The antibody Fv described here covered a patch of helices and loops on a helix-turn-helix domain-containing protein from Paenibacillaceae. That surface offered an arginine-bearing loop, a hydrophobic area around a tryptophan, and charged side chains on neighboring helices. All structures and outcomes came from computational prediction, and none was measured.

Target: MRYYTLSEVANKLTKASRNMLVTQERVWHWIEKEGLHAERVPDNIRVGTRPYLIAESDLISFLQEKGWNVDLIFPA

Starting antibody: VH: QVQLQQSGAELARPGASVKLSCKATGYTDTDLEIQWVKQRPGQGMEWIGAILPETGKTRYTQKFKGKATLTADKSSSTAFMQLRSLASEDSAVYYCARPNDPVLLYNMDYWGQGTTLTVSS VL: QAVVTQESALTTSPGETVTLTCRSSTGAITDSNIANWVQEKPDHLFTGLIGGTSNRVPGVPARFSGSLIGDKAALTITGAQTEDEAIYFCALFVDGTVVFGGGTKLTVL

This is the structural model for those sequences.
């Protein structure tokens, strides 16, 4: 199972878009307020500013429910 | 700049079928959804559905399942909508639309000029 | 099915700022939603203005902006012009499909 940091999600979505910037703060808002599932990692494991990882399956499900083009973003 | 050119006006009898077209010209990206919208005089806008030409995947509003069939020909950059079992309530102007940014499927940034369908007895 | 609600009519004057709103019956509109704003002018001329809640379509004048205000999507015209007199629709992706609002007729006097 592929996992992503908040930064990796933000960068992936920004690179997939033509003219949209997706920030780590927007991804955090999705986790905190919008139901994007993320796994907290132990504090002794550094994964950027926030200690969370997002499973690819959870990210795909979330984005698909929100009308994102998951086939474009996550090609086979 | 992307342009969406729709087929010309249609006059049909009740019970017939019609196939409308929407051709994208200018710069086009792969994996861009073509969406279809119905507008009747004095009524609101109704989203019919969308097709992703690259894969042929479709989505429909429940009301239009069985009424509308969306297809696409990727090589000609043309999407089609077939309406079957025509009745007077199918008389409307039909639009196609597409997003500017392929990452968001349901934006309607660019619009065709519309095709008027008249169903008369 | 979700219902999307807009003001039926608004009146403004040239140079004024006016805000049109769009509300969903299914709950608050958030930055993860896809809200579209589309302008209809006479003879069925449709022009996309805003997609993805706040992303201005290329070529749309800068006086048009999209945002969230409370639990609603909003279209703001900063310094309205007489040619902005039109019907404005919002459309939302809800429950797997797109739902249009009833449209707001904007009069500029």

Numbering runs sequentially along each chain. Antibody residues are marked heavy or light, and unmarked residues belong to the target. At the start, heavy CDR3 lay across A16 to M20 and G67 to I73, while light CDR1 faced R26, E34 and K66. Each mutant was built on, and compared with, the best design so far, called the template.

## Mutant 1: heavy 103

The edit was V to L at heavy position 103, where valine touched A16, S17, W68 and I73 and shared a backbone hydrogen bond with N69. The mutant was predicted to bind worse. Leucine kept the bond but traded A16 for M20, suggesting that the longer side chain fitted this hydrophobic spot less well.

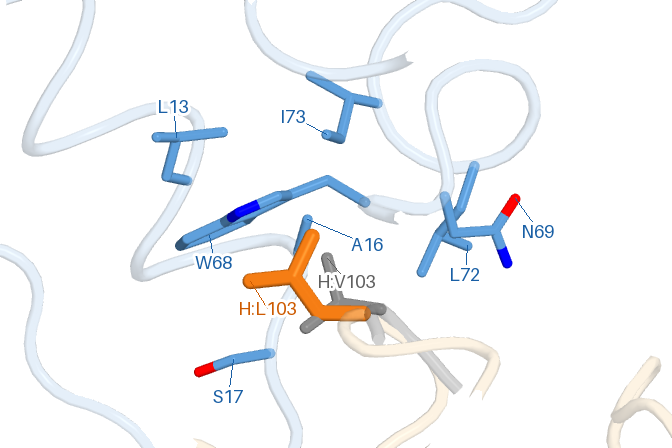
Heavy V to L at position 103, with the old side chain gray, the new one orange, and target residues including A16, W68 and I73 blue. Only one of the repeated predictions is pictured each time, with dashes for its possible hydrogen bonds; only those that persist from model to model count as bonds in the text.

## Mutant 2: heavy 100 and 102

The heavy chain took N to S at position 100 and P to L at position 102. Asparagine's backbone had bonded to R18, while proline touched R18 and L72 and bonded through its backbone to N69. Predicted affinity fell. No reliable pose emerged, so contacts could not explain why.

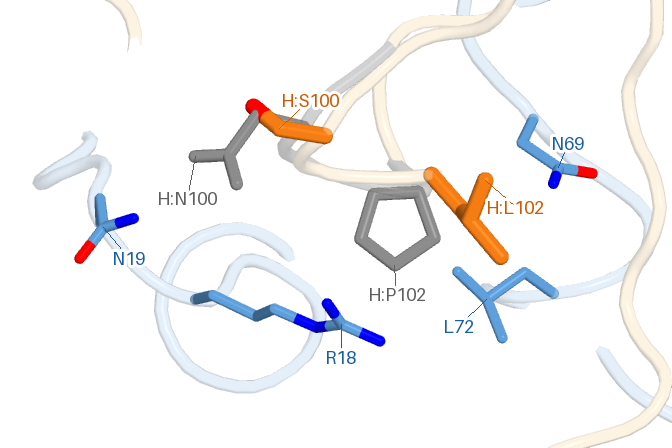
Heavy N to S at position 100 and P to L at position 102, near R18, N69 and L72.

## Mutant 3: heavy 100 and 102

N to S at heavy position 100 now came with P to N at heavy position 102, replacing the same partners of R18, N69 and L72. According to the prediction, binding was far worse than the template's. The pose was again uncertain. Proline may have braced the loop, but both mutants also carried the serine.

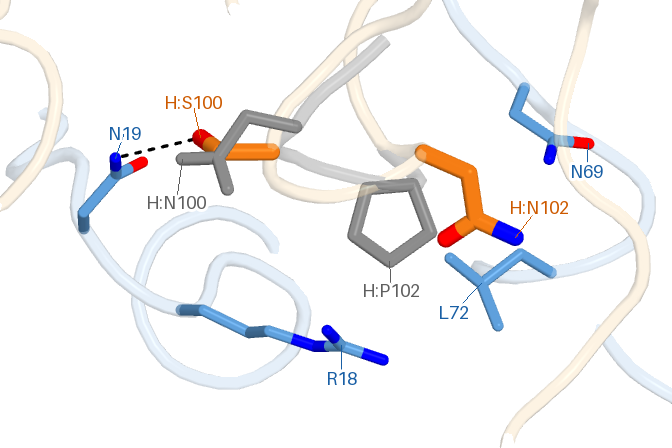
Heavy N to S at position 100 and P to N at position 102, near R18, N69 and L72.

## Mutant 4: heavy 101, light 34

The edits were D to I at heavy position 101 and I to D at light position 34. Aspartate had lain against S17 and R18, bonding to the latter's backbone, and isoleucine had covered G67. The mutant fell far short of the template in the prediction. Without a dependable pose, a lost hydrogen bond and a poorly accommodated charge remained only possibilities.

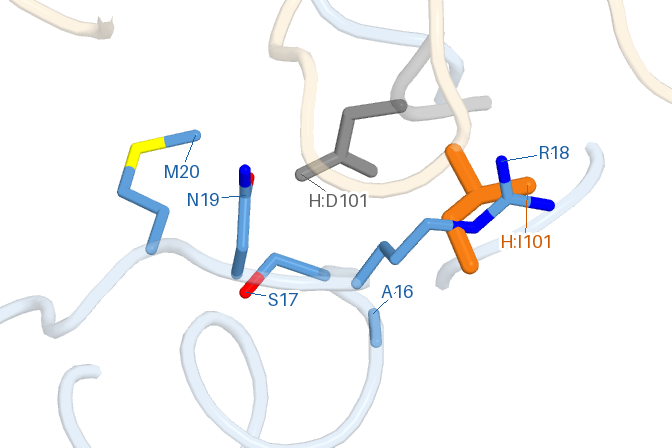
Heavy D to I at position 101, overlaid on the template's pose beside S17 and R18.

## Mutant 5: heavy 105

The edit was L to P at heavy position 105, where leucine touched W68 and N69 and shared a backbone hydrogen bond with G67. Predicted binding improved greatly, and this became the template. Proline, lacking an amide hydrogen, lost that bond but kept both packing partners. Light S32 gained contact with F62 and a backbone bond to W68, light D31 settled against R26, and the salt bridge from heavy K57 to D71 disappeared. Proline's ring probably held the loop in a favorable shape.

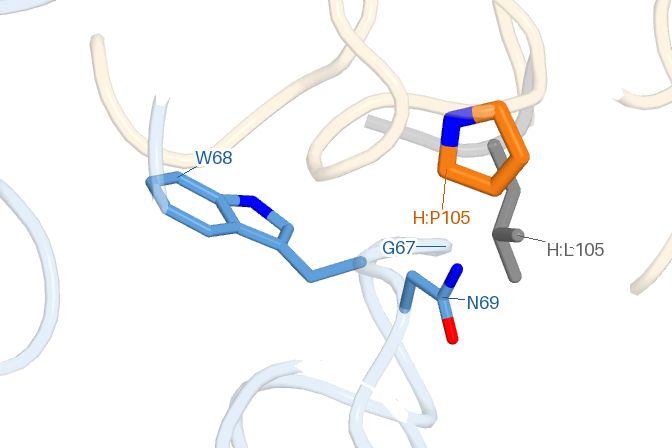
Heavy L to P at position 105, beside G67, W68 and N69.

## Mutant 6: heavy 29, light 31

D to N was made at both heavy position 29 and light position 31. The first aspartate had formed a salt bridge with R18. The second had hydrogen-bonded to R26, H29 and W30, close to the similarly charged E34. Against the template, the computed result was far worse. Heavy N29 only grazed R18, and light N31 touched just K66. Either charge may have mattered, and any relief of repulsion from E34 apparently did not compensate.

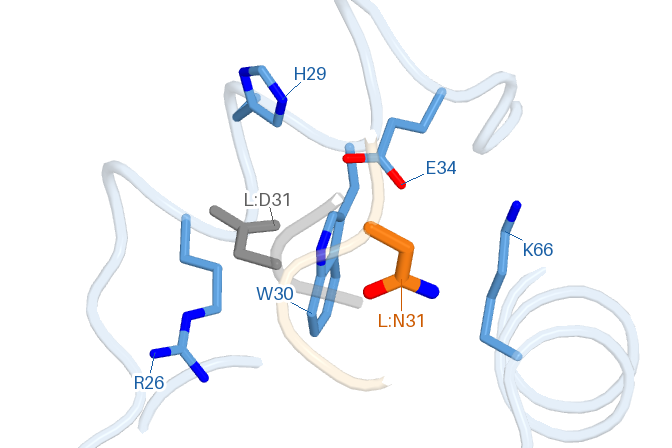
Light D to N at position 31, among R26, H29, W30, E34 and K66.

## Mutant 7: heavy 27 and 105

The heavy chain took Y to M at position 27 and P to N at position 105. Tyrosine had just brushed R18, and proline had rested on W68 and N69. The mutant was predicted to bind far worse. Its pose was unresolved. Losing proline's rigidity was a plausible cause, though the methionine could have contributed.

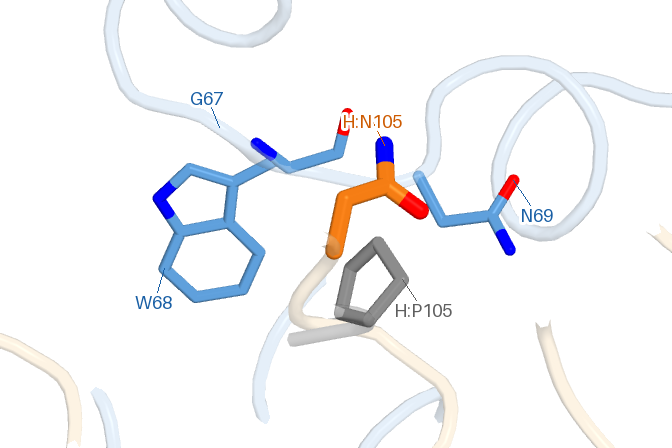
Heavy P to N at position 105, beside G67, W68 and N69.

## Mutant 8: heavy 100, light 33

The edits were N to Y at heavy position 100, whose backbone bonded to R18, and N to D at light position 33, which scarcely reached K66. Predicted affinity rose, and both were carried forward. Tyrosine kept the bond and lay against R18 and N19, the aspartate formed a salt bridge with K66, and heavy D101 gained a hydrogen bond to S17. Added packing, charge pairing or both could have helped.

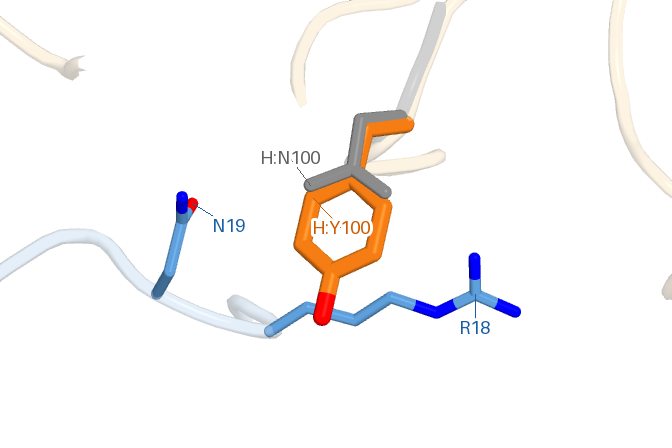
Heavy N to Y at position 100, beside R18 and N19.

## Mutant 9: light 34

The edit was I to V at light position 34, which rested on G67. The prediction put this mutant far below the template. Valine lost G67 and only skimmed K66. Glycine has no side chain to meet a partner halfway, so isoleucine's extra carbon probably supplied the necessary reach.

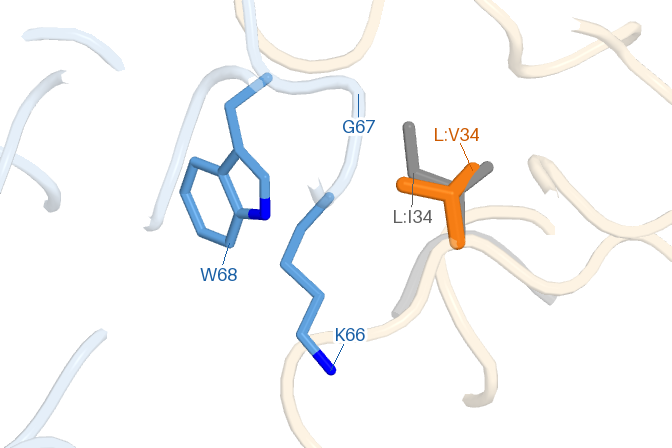
Light I to V at position 34, near K66, G67 and W68.

## Mutant 10: heavy 103

The edit was V to A at heavy position 103, where valine still touched A16, S17, W68 and I73. As modelled, the mutant underperformed the template. Alanine kept the backbone bond to N69 but lost A16 and I73. Since leucine had also done worse, the site seemed to prefer valine's size and shape.

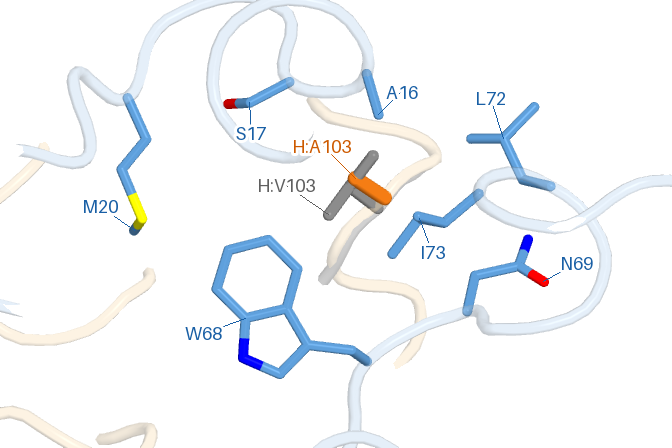
Heavy V to A at position 103, among A16, S17, W68 and I73.

## Mutant 11: heavy 100, light 33

Y to F at heavy position 100 came with D to V at light position 33. Tyrosine had lain against R18 and N19, and aspartate had paired with K66. Predicted binding declined sharply. Phenylalanine preserved tyrosine's contacts, whereas valine found no lasting partner and neighboring light S32 lost F62 and W68. The missing salt bridge was the likelier cause, though this pair alone could not establish it.

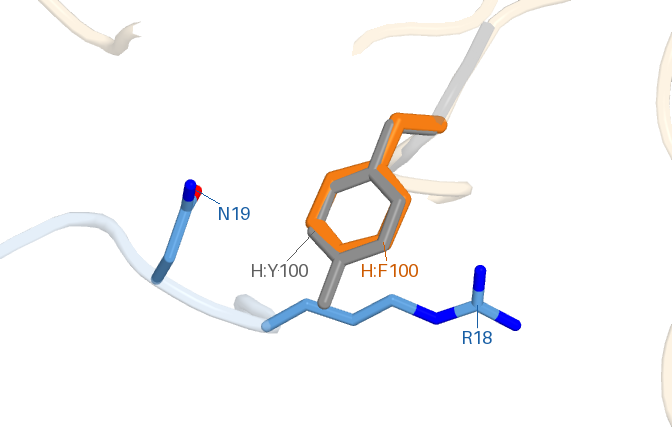
Heavy Y to F at position 100, beside R18 and N19.

## Mutant 12: light 30 and 35

The light chain took T to A at position 30 and A to V at position 35. Threonine had touched and hydrogen-bonded to E34, while alanine had no stable target contact. The computed comparison favored the mutant, which became the template. Light A30 still touched E34 without the bond, and light V35 made no consistent contact, so the contacts did not explain the gain.

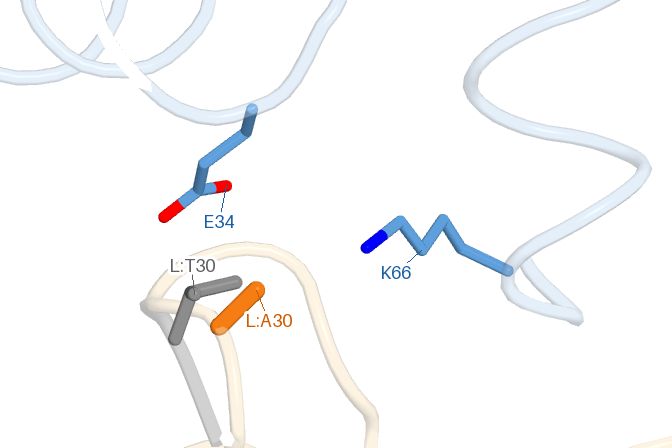
Light T to A at position 30, near E34 and K66.

## Mutant 13: heavy 100

Y to F at heavy position 100, against R18 and N19, was now made alone. The mutant was predicted to bind about as well, and the template kept tyrosine. Contacts were unchanged, suggesting that the hydroxyl was dispensable and that mutant 11 had suffered mainly from losing light D33.

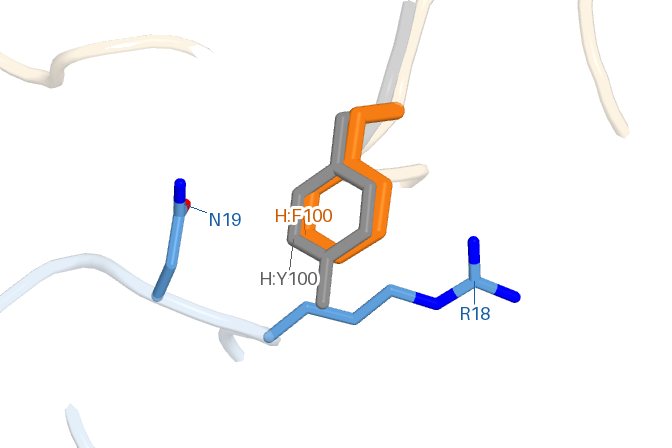
Heavy Y to F at position 100, with R18 and N19.

## Mutant 14: heavy 101, light 55

The edits were D to S at heavy position 101, which touched and hydrogen-bonded to S17 and R18, and N to V at light position 55, which touched M20. Predicted affinity fell. Serine engaged only S17, while valine reached N19 and M20. Heavy Y100 stopped packing against R18, and heavy P102 lost N69 and L72. Aspartate may have helped seat the loop, although its effect was not isolated.

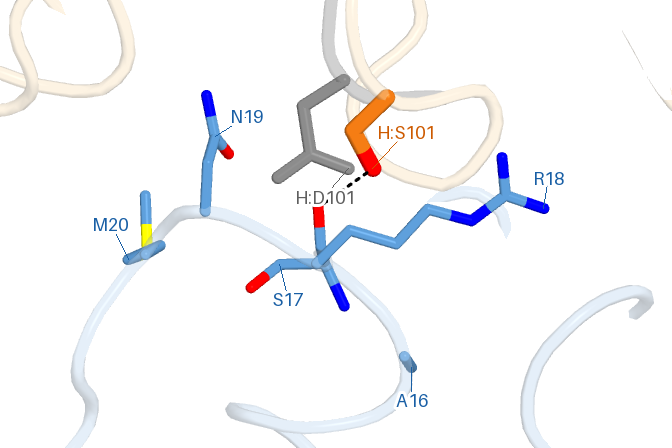
Heavy D to S at position 101, near S17, R18 and N19.

## Mutant 15: heavy 105, light 32

P to W at heavy position 105 came with S to Y at light position 32. Proline had touched W68 and N69. Serine had nestled against W30, F62 and K66, hydrogen-bonding to E34, K66 and W68. According to the prediction, binding was far worse. Tryptophan touched N69 and bonded to G67's backbone but lost W68, while tyrosine merely brushed R26, H29 and K66. Light A30 and light D31 also lost contacts, as though added bulk had displaced their loop.

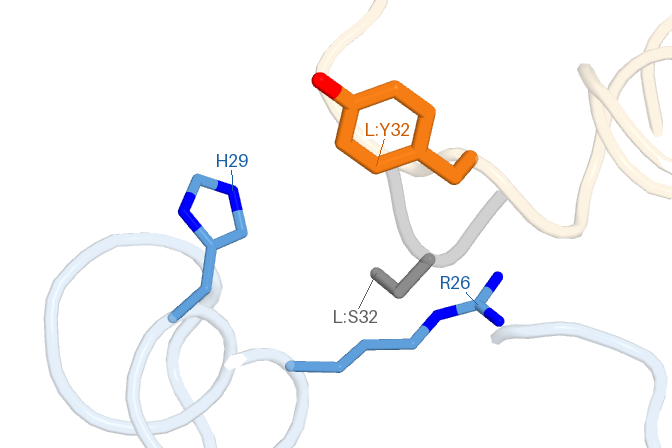
Light S to Y at position 32, near R26 and H29, with the template overlaid on the mutant's pose.

## Mutant 16: heavy 100 and 106

The heavy chain took Y to Q at position 100 and Y to R at position 106. The first ring had covered R18 and N19, the second G67. The modelled mutant trailed the template by a wide margin. Glutamine kept the backbone bond to R18 and hydrogen-bonded to N19 but lacked the packing, and arginine found no steady partner. Losing either ring could have been responsible.

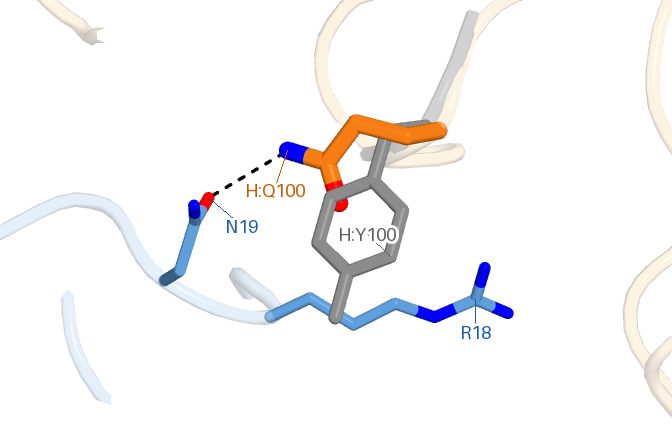
Heavy Y to Q at position 100, beside R18 and N19.

## Mutant 17: heavy 103 and 105

The heavy chain took V to A at position 103 and P to L at position 105. Valine had touched A16, S17, W68, L72 and I73, and proline W68 and N69. Predicted binding declined. Alanine lost L72 and I73, and although leucine restored the backbone bond to G67, light S32 lost its bond to W68. Given the earlier single edits, both probably contributed.

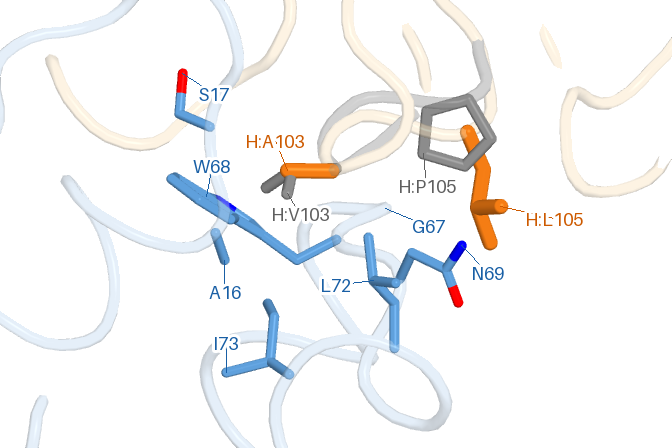
Heavy V to A at position 103 and P to L at position 105, near G67, W68, L72 and I73.

## What the predictions favored

Mutant 12 was the best design, predicted to bind far better than the start. It carried N to Y at heavy position 100, L to P at heavy position 105, T to A at light position 30, N to D at light position 33 and A to V at light position 35.

Final antibody: VH: QVQLQQSGAELARPGASVKLSCKATGYTDTDLEIQWVKQRPGQGMEWIGAILPETGKTRYTQKFKGKATLTADKSSSTAFMQLRSLASEDSAVYYCARPYDPVLPYNMDYWGQGTTLTVSS VL: QAVVTQESALTTSPGETVTLTCRSSTGAIADSDIVNWVQEKPDHLFTGLIGGTSNRVPGVPARFSGSLIGDKAALTITGAQTEDEAIYFCALFVDGTVVFGGGTKLTVL

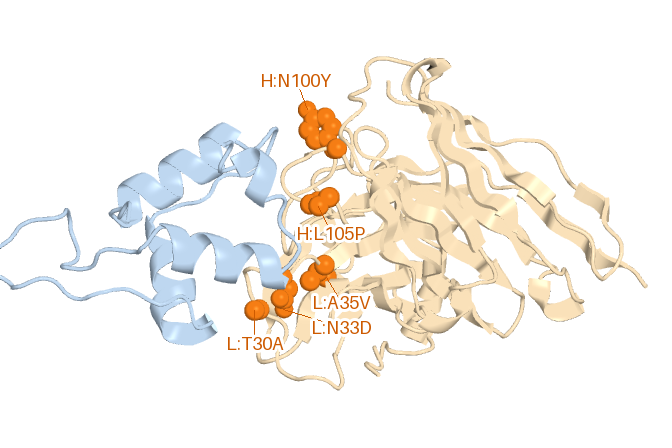
The final complex, with the target pale blue, the antibody pale orange, and side chains that differ from the start as orange spheres.

Around G67, W68 and I73, the predictions favored closely fitted nonpolar side chains. Single edits supported proline at heavy 105, valine at heavy 103 and isoleucine at light 34. Around R18, they favored an aromatic ring at heavy 100, aspartates at heavy 29 and 101, and proline at heavy 102. On the helical face, they favored aspartate at light 31 near R26, a small polar residue at light 32, and aspartate at light 33 opposite K66. Those last two groups rested mostly on paired edits and were less certain, as was the unexplained benefit of light A30 with light V35.

The predictions argued against resizing heavy V103, shortening light I34 or giving up heavy P105. More tentatively, they argued against neutralizing the acids that faced basic residues, crowding light position 32, or replacing the rings at heavy 100 and 106 with flexible polar side chains.